This page follows a 67-residue helical minibinder designed against an ASCH domain-containing protein from Bacteroidales; the target sequence may be one domain of that protein. Everything here, structures and outcomes alike, is computed, and nothing has been measured in an assay.

Target sequence: MKPTKENTLYLTIKQVYFDAIVAGLKKEEYREIKNTTYKKYLEVDEEGWPLYHSGLIDAENPLLGDLCIWNNGVYPYVANQKWEYLSLAVGYAKARDTAIVEIEDITFEPLTDKEGHFARFSVSDDDEAKLDANGEYCFWLAVFHLGKVVEVHRK

Starting binder sequence: GLSPGMSDEEIRNKLKEMVREAFKAKDAQAFHDIREEIKSTFSKSKALFLIGLLFVLMIEVARELKQ

Modelled complex:
């Protein structure tokens, strides 16, 4: 397998996280799933709705059993299957640090506050996940689990 | 049921109630039906948000029921 335009997801990243990934110190990269970005991270149907794991409905007590699995790292979304690599760039300048890194897995986590509580949607609680500056909502993070760093180009 | 005129707080509370009821009934179809009601009631932009919220509420309720 090699990086191609079709199997490589291009992301911009801050220098501190770029350096940690290249050094092998940071093994996970996080991205908010928003109304304008969800198709980057999620498989969708023909109408553009996210696909969900069918196994969540097959268990003997699918609501409780499946949600216990979710608490142990199983999630409702199906990851976009085409991505094998991340192409990371620090900023937008023509001459910039870049790297290509293998994706070992894509998982999902609920957004949490500083104390580890799930984001809430409430008029009386400003710490919940809210519309961002573009009028978008975010309750979930995509988590890229990183493998080998296959290319590094420092400016 | 859900309606497009509800405030965000009303929607959250109603969804959580629907999730609790689905767990009590052990209704395997319930979460599919809730997702379809969300899709048919709200704009696609709002529905994407609310389905994400639904999954968080399912986790919350499941944790409450374990305790």
């Amino acid at each position: 397998m090699k990086p191609t335009k079709e199997n490589t997801l291009y992301l911009t990243i801050k220098q501190v996280y770029f350096d940690a990934i290249v050094a092998g110190l940071k093994k996970e990269e996080y991205r908010e799933i928003k109304n304008t970005t969800y198709k980057k991270y999620l498989e969708v149907d023909e109408e553009g709705w996210p696909l969900y794991h069918s196994g969540l409905i097959d268990a003997e007590n699918p609501l409780l059993g499946d949600l216990c699995i979710w608490n142990n790292g199983v999630y409702p979304y199906v990851a976009n299957q085409k991505w094998e690599y991340l192409s990371l760039a620090v900023g937008y300048a023509k001459a910039r640090d870049t790297a290509i890194v293998e994706i070992e897995d894509i998982t999902f986590e609920p957004l949490t506050d500083k104390e580890g509580h799930f984001a809430r949607f409430s008029v009386s609680d400003d710490d919940e996940a809210k519309l961002d500056a573009n009028g978008e909502y975010c309750f979930w993070l995509a988590v890229f689990h990183l493998g080998k760093v296959v290319e590094v180009h420092r400016k | 049921g859900l309606s497009p005129g509800m405030s965000d707080e009303e929607i959250r509370n109603k969804l959580k109630e629907m999730v609790r009821e689905a767990f009590k009934a052990k209704d395997a179809q319930a979460f599919h039906d809730i997702r379809e009601e969300i899709k048919s009631t709200f704009s696609k932009s709002k529905a994407l948000f609310l389905i994400g919220l639904l999954f968080v509420l399912m986790i919350e309720v499941a944790r409450e029921l374990k305790q």

The binder is a bundle of three helices, and the third does most of the work. In the starting model, the binder's Leu48, Phe55, Val56 and Ile59 run along a greasy, aromatic-rich face of the target that includes Tyr38, Trp49, Tyr52, Trp70, Phe118 and Trp140. Polar contacts frame this core: the binder's Ser45 hydrogen-bonds to the target's Asn35, and Lys44 to the backbone of Glu47. Helix 2 adds Lys39 against Trp49 and Arg35 against Tyr52. Helix 1 sits at the edge, where the binder's Arg12 lies close to Arg120, a like charge.

Each step below tests a change on the best design so far. A change is carried forward only if it is predicted to improve binding; otherwise the next step returns to the same parent.

The first step is K39L, on helix 2. Lys39 lies against the target's Trp49. Versus the best design so far, K39L is predicted to bind worse. Leu39 still touches Trp49, but the pose shifts, and the binder loses Ser45's backbone hydrogen bond to Asn35 and Ile51's contact with Tyr52. A new salt bridge from Lys66 to the target's Asp66 doesn't make up for this. Losing the positive charge beside an aromatic ring may be part of the cost.

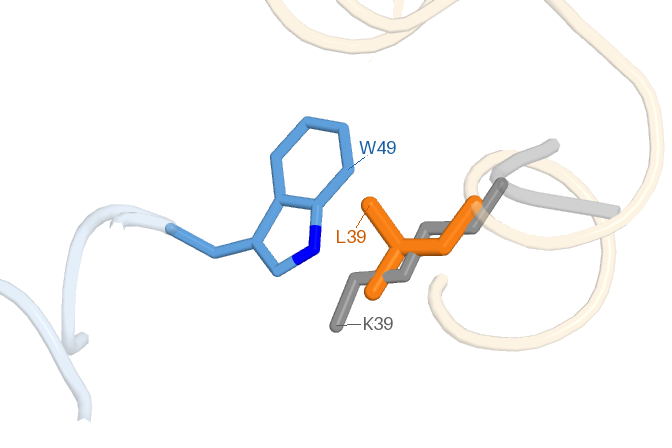
K39L on the binder, with the target's Trp49; the old side chain is gray, the new one orange and the target blue. In every panel, a dashed line is a polar contact in that particular model; some don't hold up in repeat predictions, and the text doesn't count them.

The next step is F49Y, on helix 3. Phe49 sits among the target's Phe121, Tyr137 and Phe139. For F49Y, predicted binding to the target is higher, and the replacement is carried forward. Tyr49 now touches Asn35 and Tyr137, and after a shift in pose Asp8 hydrogen-bonds to Tyr137. Tyrosine keeps the aromatic ring and adds a hydroxyl, which probably suits a spot that mixes polar and aromatic neighbors.

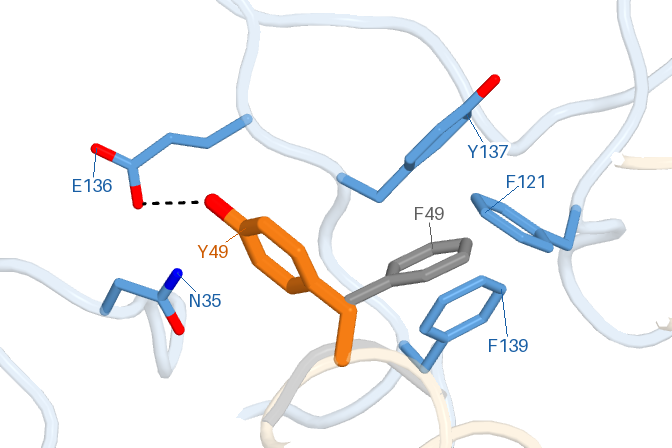
F49Y on the binder, with the target's Asn35, Phe121, Glu136, Tyr137 and Phe139.

L53Q comes next, one helical turn further on. Leu53 touches the target's Phe121 and Phe139. After L53Q, the modelled affinity for the target is about the same, so the parent stays. Gln53 keeps Phe121 but loses Phe139. The pose shifts, Ser45 gains contact with Asn35, and Asp8's hydrogen bond to Tyr137 and Phe55's contact with Trp140 disappear. Leu53 may be near enough to the rim for a polar chain to be tolerated.

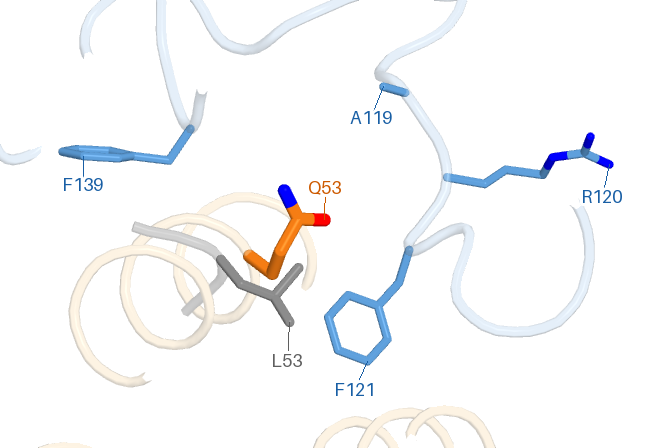
L53Q on the binder, with the target's Ala119, Arg120, Phe121 and Phe139.

The following step combines three replacements on helix 3, L50W/I51Y/V56I. Leu50 touches Phe121, Ile51 touches Tyr52, and Val56 sits between Phe118 and Trp140. The binder with L50W/I51Y/V56I is predicted to be a far weaker hit than the best design so far. Trp50 finds no steady contact. Tyr51 reaches the target's Pro50 and Tyr52, with a backbone hydrogen bond to the latter, and Ile56 keeps both of Val56's contacts. Elsewhere, Phe55 loses Tyr52 and Ile59 loses Trp140. The bulk of the new tryptophan may be a problem, but the three changes can't be separated.

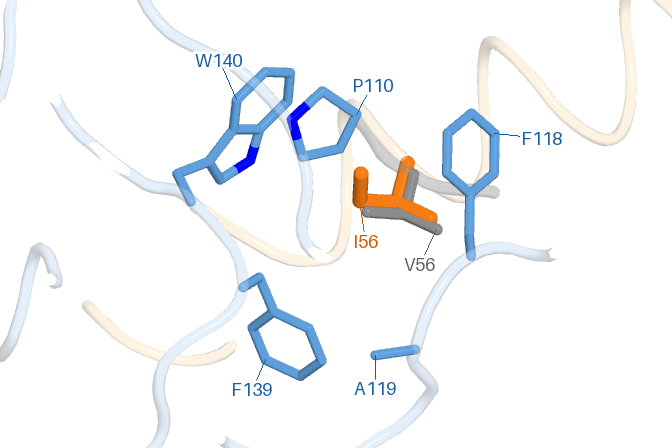
V56I on the binder, with the target's Pro110, Phe118, Ala119, Phe139 and Trp140.

Position 39 returns with K39Y, which swaps the lysine against Trp49 for an aromatic ring. In the K39Y mutant, predicted target binding is strongly diminished. Tyr39 still lies against Trp49 and even gains a hydrogen bond to Tyr52, so the contacts alone don't explain the drop. As with leucine, the positive charge is gone, which remains a plausible reason.

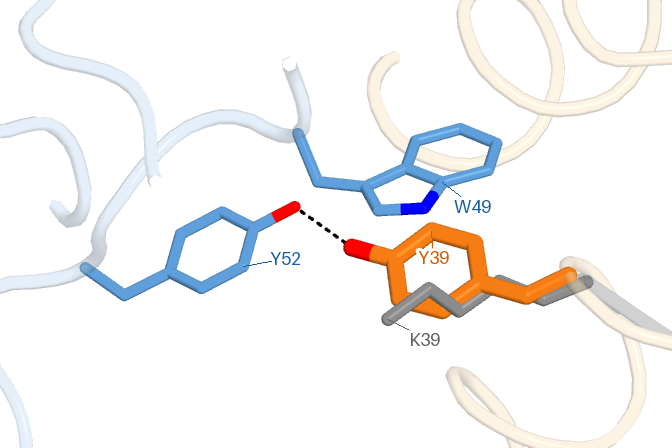
K39Y on the binder, with the target's Trp49 and Tyr52.

M58N changes a residue at the margin of helix 3, where Met58 only grazes the target's Leu67. Versus the best design so far, M58N is predicted to bind about equally well. Asn58 makes a similarly faint contact, now with Leu64. The pose shifts, and Phe55 and Ile59 both lose Trp140 while Ser45 gains Asn35. A side chain with so little contact probably has little to lose.

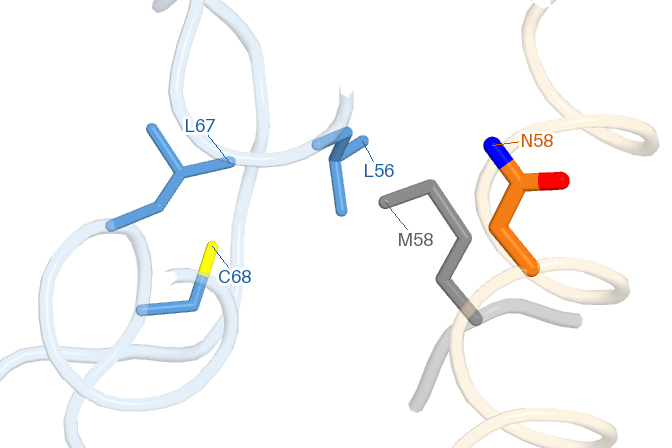
M58N on the binder, with the target's Leu56, Leu67 and Cys68.

L48K puts a charge into the core. Leu48 nestles among the target's Asn35, Tyr38, Trp49 and Pro50. For L48K, predicted binding to the target is lower. Lys48 hydrogen-bonds to Tyr38 and still touches Trp49 and Pro50, but contact with Asn35 is lost, as are Asp8's hydrogen bond to Tyr137 and Arg35's contact with Tyr52. Placing a charged group in a largely greasy pocket likely costs more than the new hydrogen bond returns.

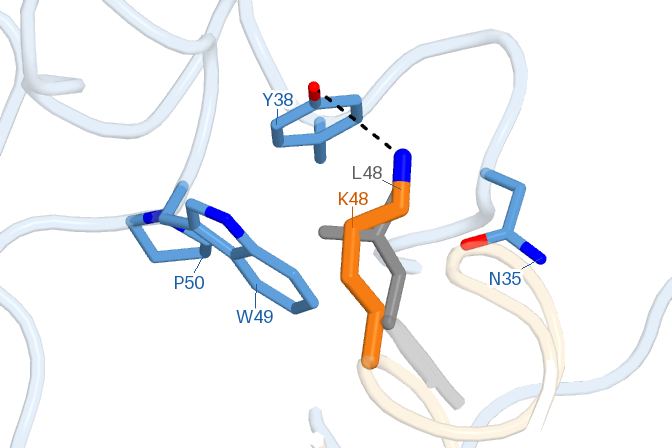
L48K on the binder, with the target's Asn35, Tyr38, Trp49 and Pro50.

Another triple follows, K39E/L53I/I59T. Lys39 lies against Trp49, Leu53 touches Phe121 and Phe139, and Ile59 is set among Ile69, Phe118 and Trp140. After K39E/L53I/I59T, the predicted affinity for the target is far lower. Glu39 still touches Trp49, Ile53 moves to Phe118, and Thr59 keeps only Trp70, with a hydrogen bond to it. Thr59 is smaller and more polar than isoleucine, which may leave the greasy patch poorly filled, though the combination hides each replacement's share.

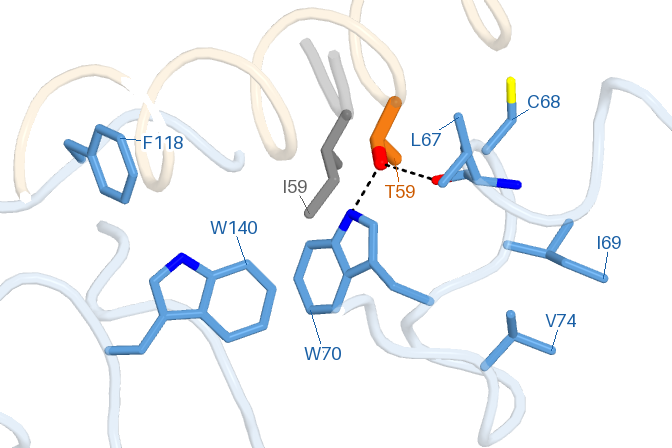
I59T on the binder, with the target's Leu67, Cys68, Ile69, Trp70, Val74, Phe118 and Trp140.

R12M turns to helix 1, where Arg12 lies against the target's Arg120 despite the like charge. The binder with R12M is predicted to be a comparable hit to the best design so far. Met12 only skims Arg120 and Phe121, while the binder's Glu60 forms a salt bridge with Arg120. Relief from the like charge may offset the lost contact.

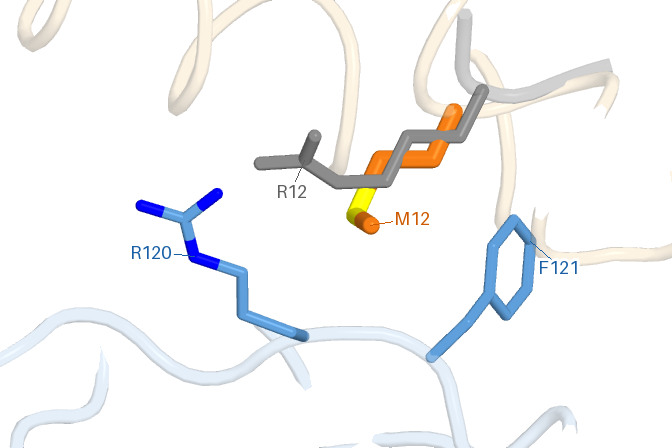
R12M on the binder, with the target's Arg120 and Phe121.

L48M revisits the leucine among Asn35, Tyr38, Trp49 and Pro50, this time with another greasy side chain. In the L48M mutant, predicted target binding is diminished. Met48 touches the same four residues, so the contacts don't show why.

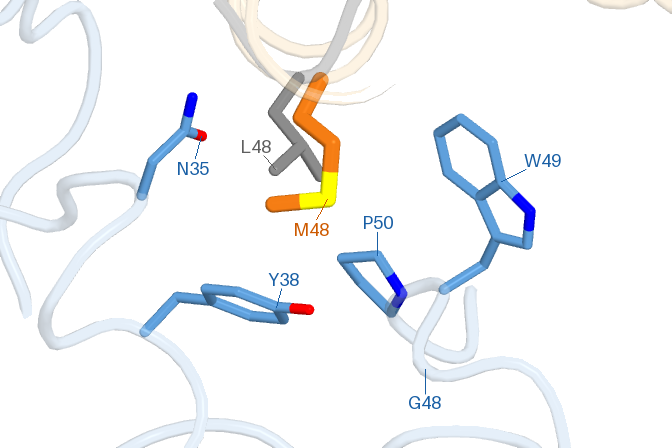
L48M on the binder, with the target's Asn35, Tyr38, Gly48, Trp49 and Pro50.

G52Q gives a side chain to a glycine whose only listed contact is a backbone hydrogen bond to the target's Trp140. Versus the best design so far, G52Q is predicted to bind better, and it is carried forward. The backbone bond stays, and the Gln52 side chain adds hydrogen bonds to the backbone of Ile33, Phe139 and Trp140 while lying against Phe139 and Trp140. A long polar side chain probably suits exposed backbone groups here.

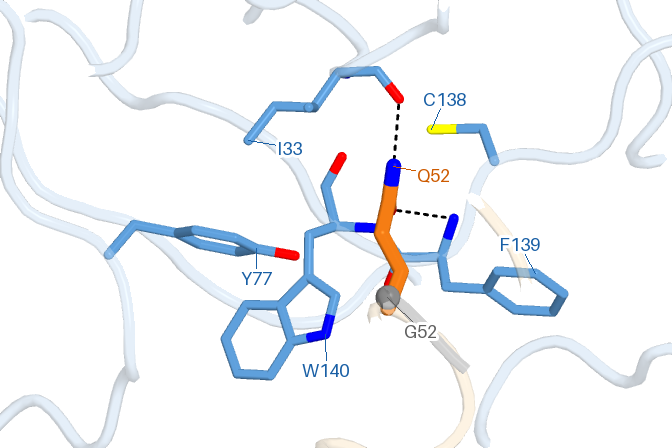
G52Q on the binder, with the target's Ile33, Tyr77, Cys138, Phe139 and Trp140.

Q52S then shortens that new side chain, with its hydrogen bonds to the backbone of Ile33, Phe139 and Trp140. For Q52S, predicted binding to the target is lower. Ser52 keeps the backbone hydrogen bond to Trp140 and contact with Phe139, but its side chain makes none of glutamine's hydrogen bonds. Serine is polar too, so length seems to matter.

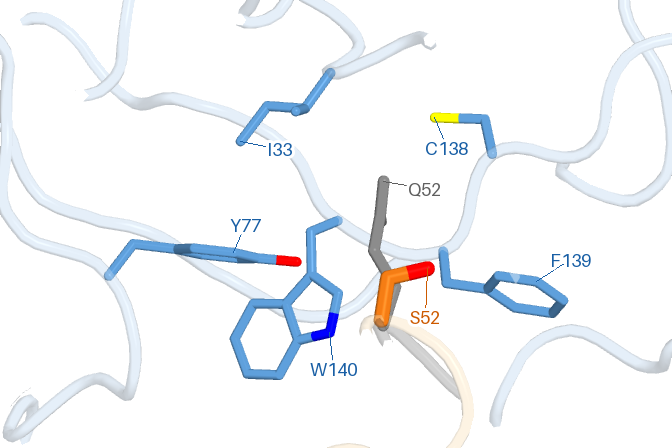
Q52S on the binder, with the target's Ile33, Tyr77, Cys138, Phe139 and Trp140.

R12H tries a ring at the helix 1 position beside Arg120. After R12H, the modelled affinity for the target is lower. His12 leaves Arg120 and rests against Phe121 instead. Methionine also gives up arginine's full charge there without a predicted loss, so charge alone doesn't account for the result, and the contacts leave it open.

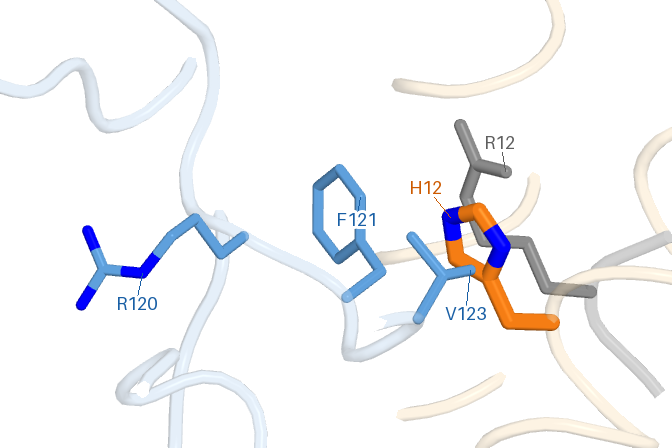
R12H on the binder, with the target's Arg120, Phe121 and Val123.

D8N, also on helix 1, neutralizes an aspartate that touches the target's Phe121 and hydrogen-bonds to Tyr137. The binder with D8N is predicted to be a comparable hit to the best design so far. Asn8 keeps Phe121 but loses the hydrogen bond. That bond, at the edge of the interface, may contribute little.

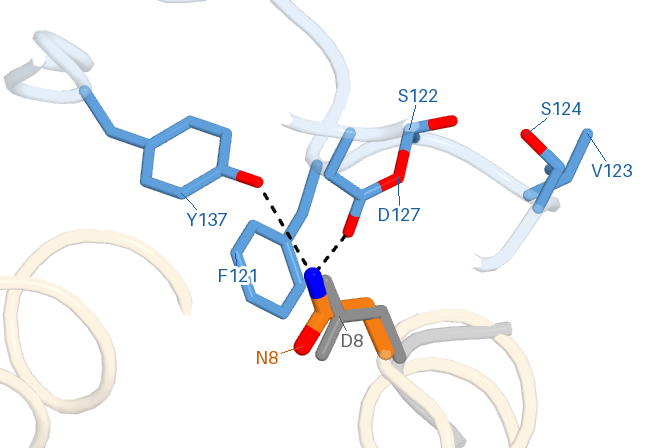
D8N on the binder, with the target's Phe121, Ser122, Val123, Ser124, Asp127 and Tyr137.

The next step joins S40K/S45P/K66R. Ser40 has no steady contact with the target, Ser45 hydrogen-bonds to Asn35 through both backbone and side chain, and Lys66 just grazes Gly65. In the S40K/S45P/K66R mutant, predicted target binding is enhanced, and all three replacements are carried forward. Pro45 keeps the backbone hydrogen bond and meets Asp127, while Lys40 and Arg66 have no steady contact. The pose shifts, bringing Asp8 and Glu9 against Glu136. The contacts don't show which replacement helps.

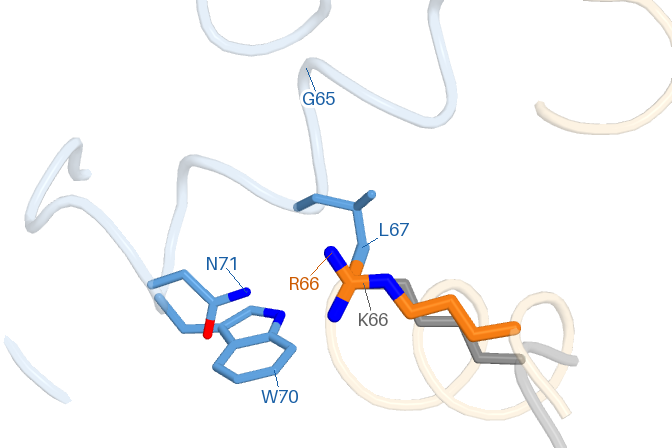
K66R on the binder, with the target's Gly65, Leu67, Trp70 and Asn71.

Y49E tests the tyrosine introduced earlier, which now touches the target's Asn35, Val123, Asp127, Tyr137 and Phe139. Versus the best design so far, Y49E is predicted to bind far worse. Glu49 hydrogen-bonds to the backbone of Tyr137 but lies close to Glu136, a like charge, and Arg12 loses its hydrogen bond to the backbone of Glu136. Losing the aromatic ring and adding a negative charge beside another is a likely reason.

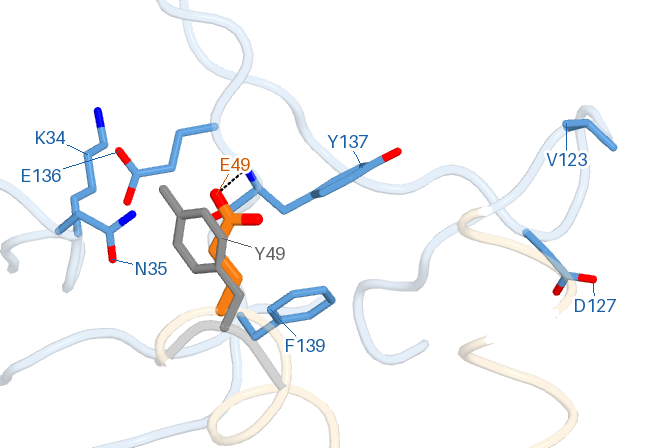
Y49E on the binder, with the target's Lys34, Asn35, Val123, Asp127, Glu136, Tyr137 and Phe139.

I59V trims the isoleucine that touches Ile69, Trp70, Phe118 and Trp140. For I59V, predicted binding to the target is lower. Val59 keeps Trp70 and Phe118 but loses Ile69 and Trp140, and new contacts from Phe23 and Ala62 don't compensate. The shorter side chain probably fills the patch less well.

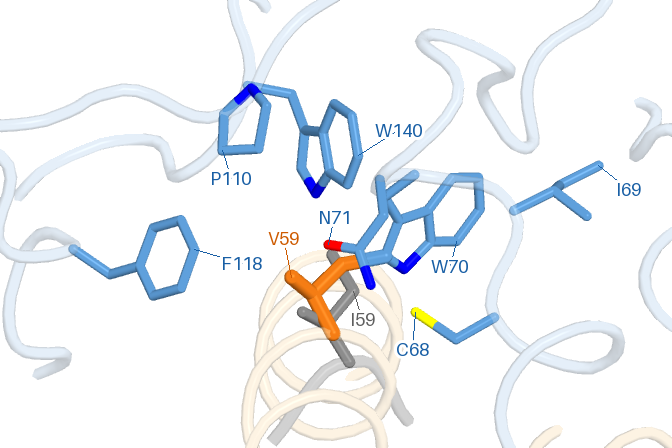
I59V on the binder, with the target's Cys68, Ile69, Trp70, Asn71, Pro110, Phe118 and Trp140.

P45V replaces the proline that has a backbone hydrogen bond to Asn35 and touches Asp127. After P45V, the predicted affinity for the target is about the same, so proline stays. Val45 touches both residues without the backbone hydrogen bond, and Tyr49 picks up a hydrogen bond to Asn35, which may balance the loss.

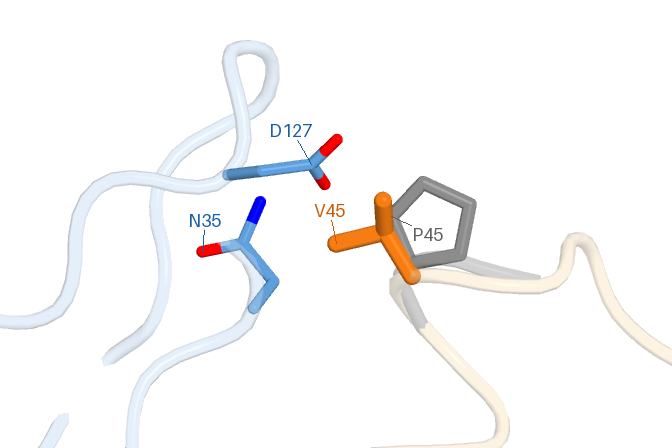
P45V on the binder, with the target's Asn35 and Asp127.

The last step is F31L/A47I/F55M. Phe31 skims Ile57, Ala47 touches Trp49, and Phe55 sits among Tyr52, Pro76, Tyr77 and Trp140. The binder with F31L/A47I/F55M is predicted to be a far weaker hit than the best design so far. The model gives no reliable placement for the new side chains, so there are no contacts to interpret. Losing Phe55's aromatic ring may hurt, but nothing here isolates it.

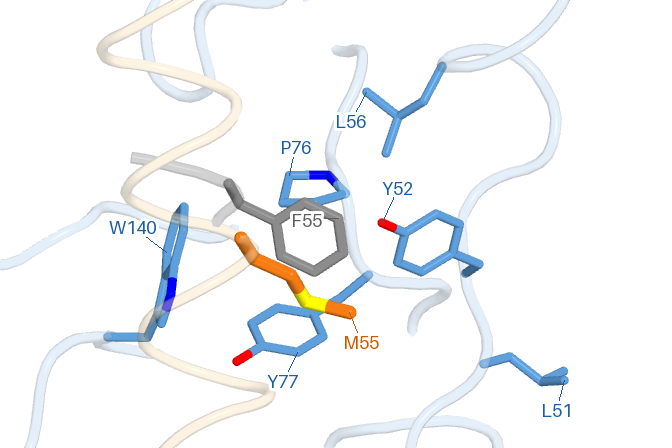
F55M on the binder, with the target's Leu51, Tyr52, Leu56, Pro76, Tyr77 and Trp140.

The best design overall is therefore the one from the S40K/S45P/K66R step, which also carries F49Y and G52Q. It is predicted to bind far better than the starting design.

Final binder sequence: GLSPGMSDEEIRNKLKEMVREAFKAKDAQAFHDIREEIKKTFSKPKALYLIQLLFVLMIEVARELRQ

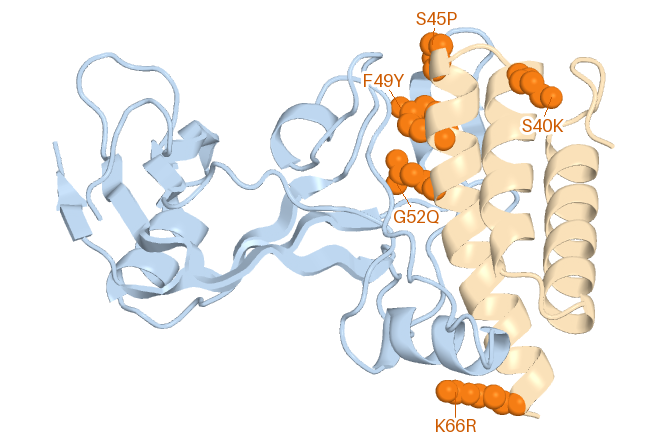
The whole final complex, with the target pale blue, the binder pale orange and the side chains that differ from the start shown as orange spheres.

Taken together, the predictions favor a binder whose third helix fills the target's aromatic face closely. Position 48 wants leucine: both lysine and methionine are predicted to be worse among Tyr38, Trp49 and Pro50. Position 59 wants the full size of isoleucine against Ile69, Trp70, Phe118 and Trp140; valine falls short, and threonine appears only in a losing combination. Position 49 favors tyrosine, aromatic with a polar tip, over phenylalanine, and a negative charge near Glu136 is best avoided there. Position 52 favors a long polar side chain that reaches the backbone of Ile33 and Trp140, as glutamine does and serine doesn't. On helix 2, position 39 favors lysine against Trp49; leucine and tyrosine both lose, and glutamate does so in a combination.

The edge is more forgiving. Asparagine at 8 or 58, glutamine at 53 and valine at 45 are all predicted to make little difference, while position 12 accepts methionine but not histidine. Positions 50, 51, 55 and 56 also line the interface, but they change only in combinations that lose heavily, so the safest reading is to leave them alone until each is tested singly.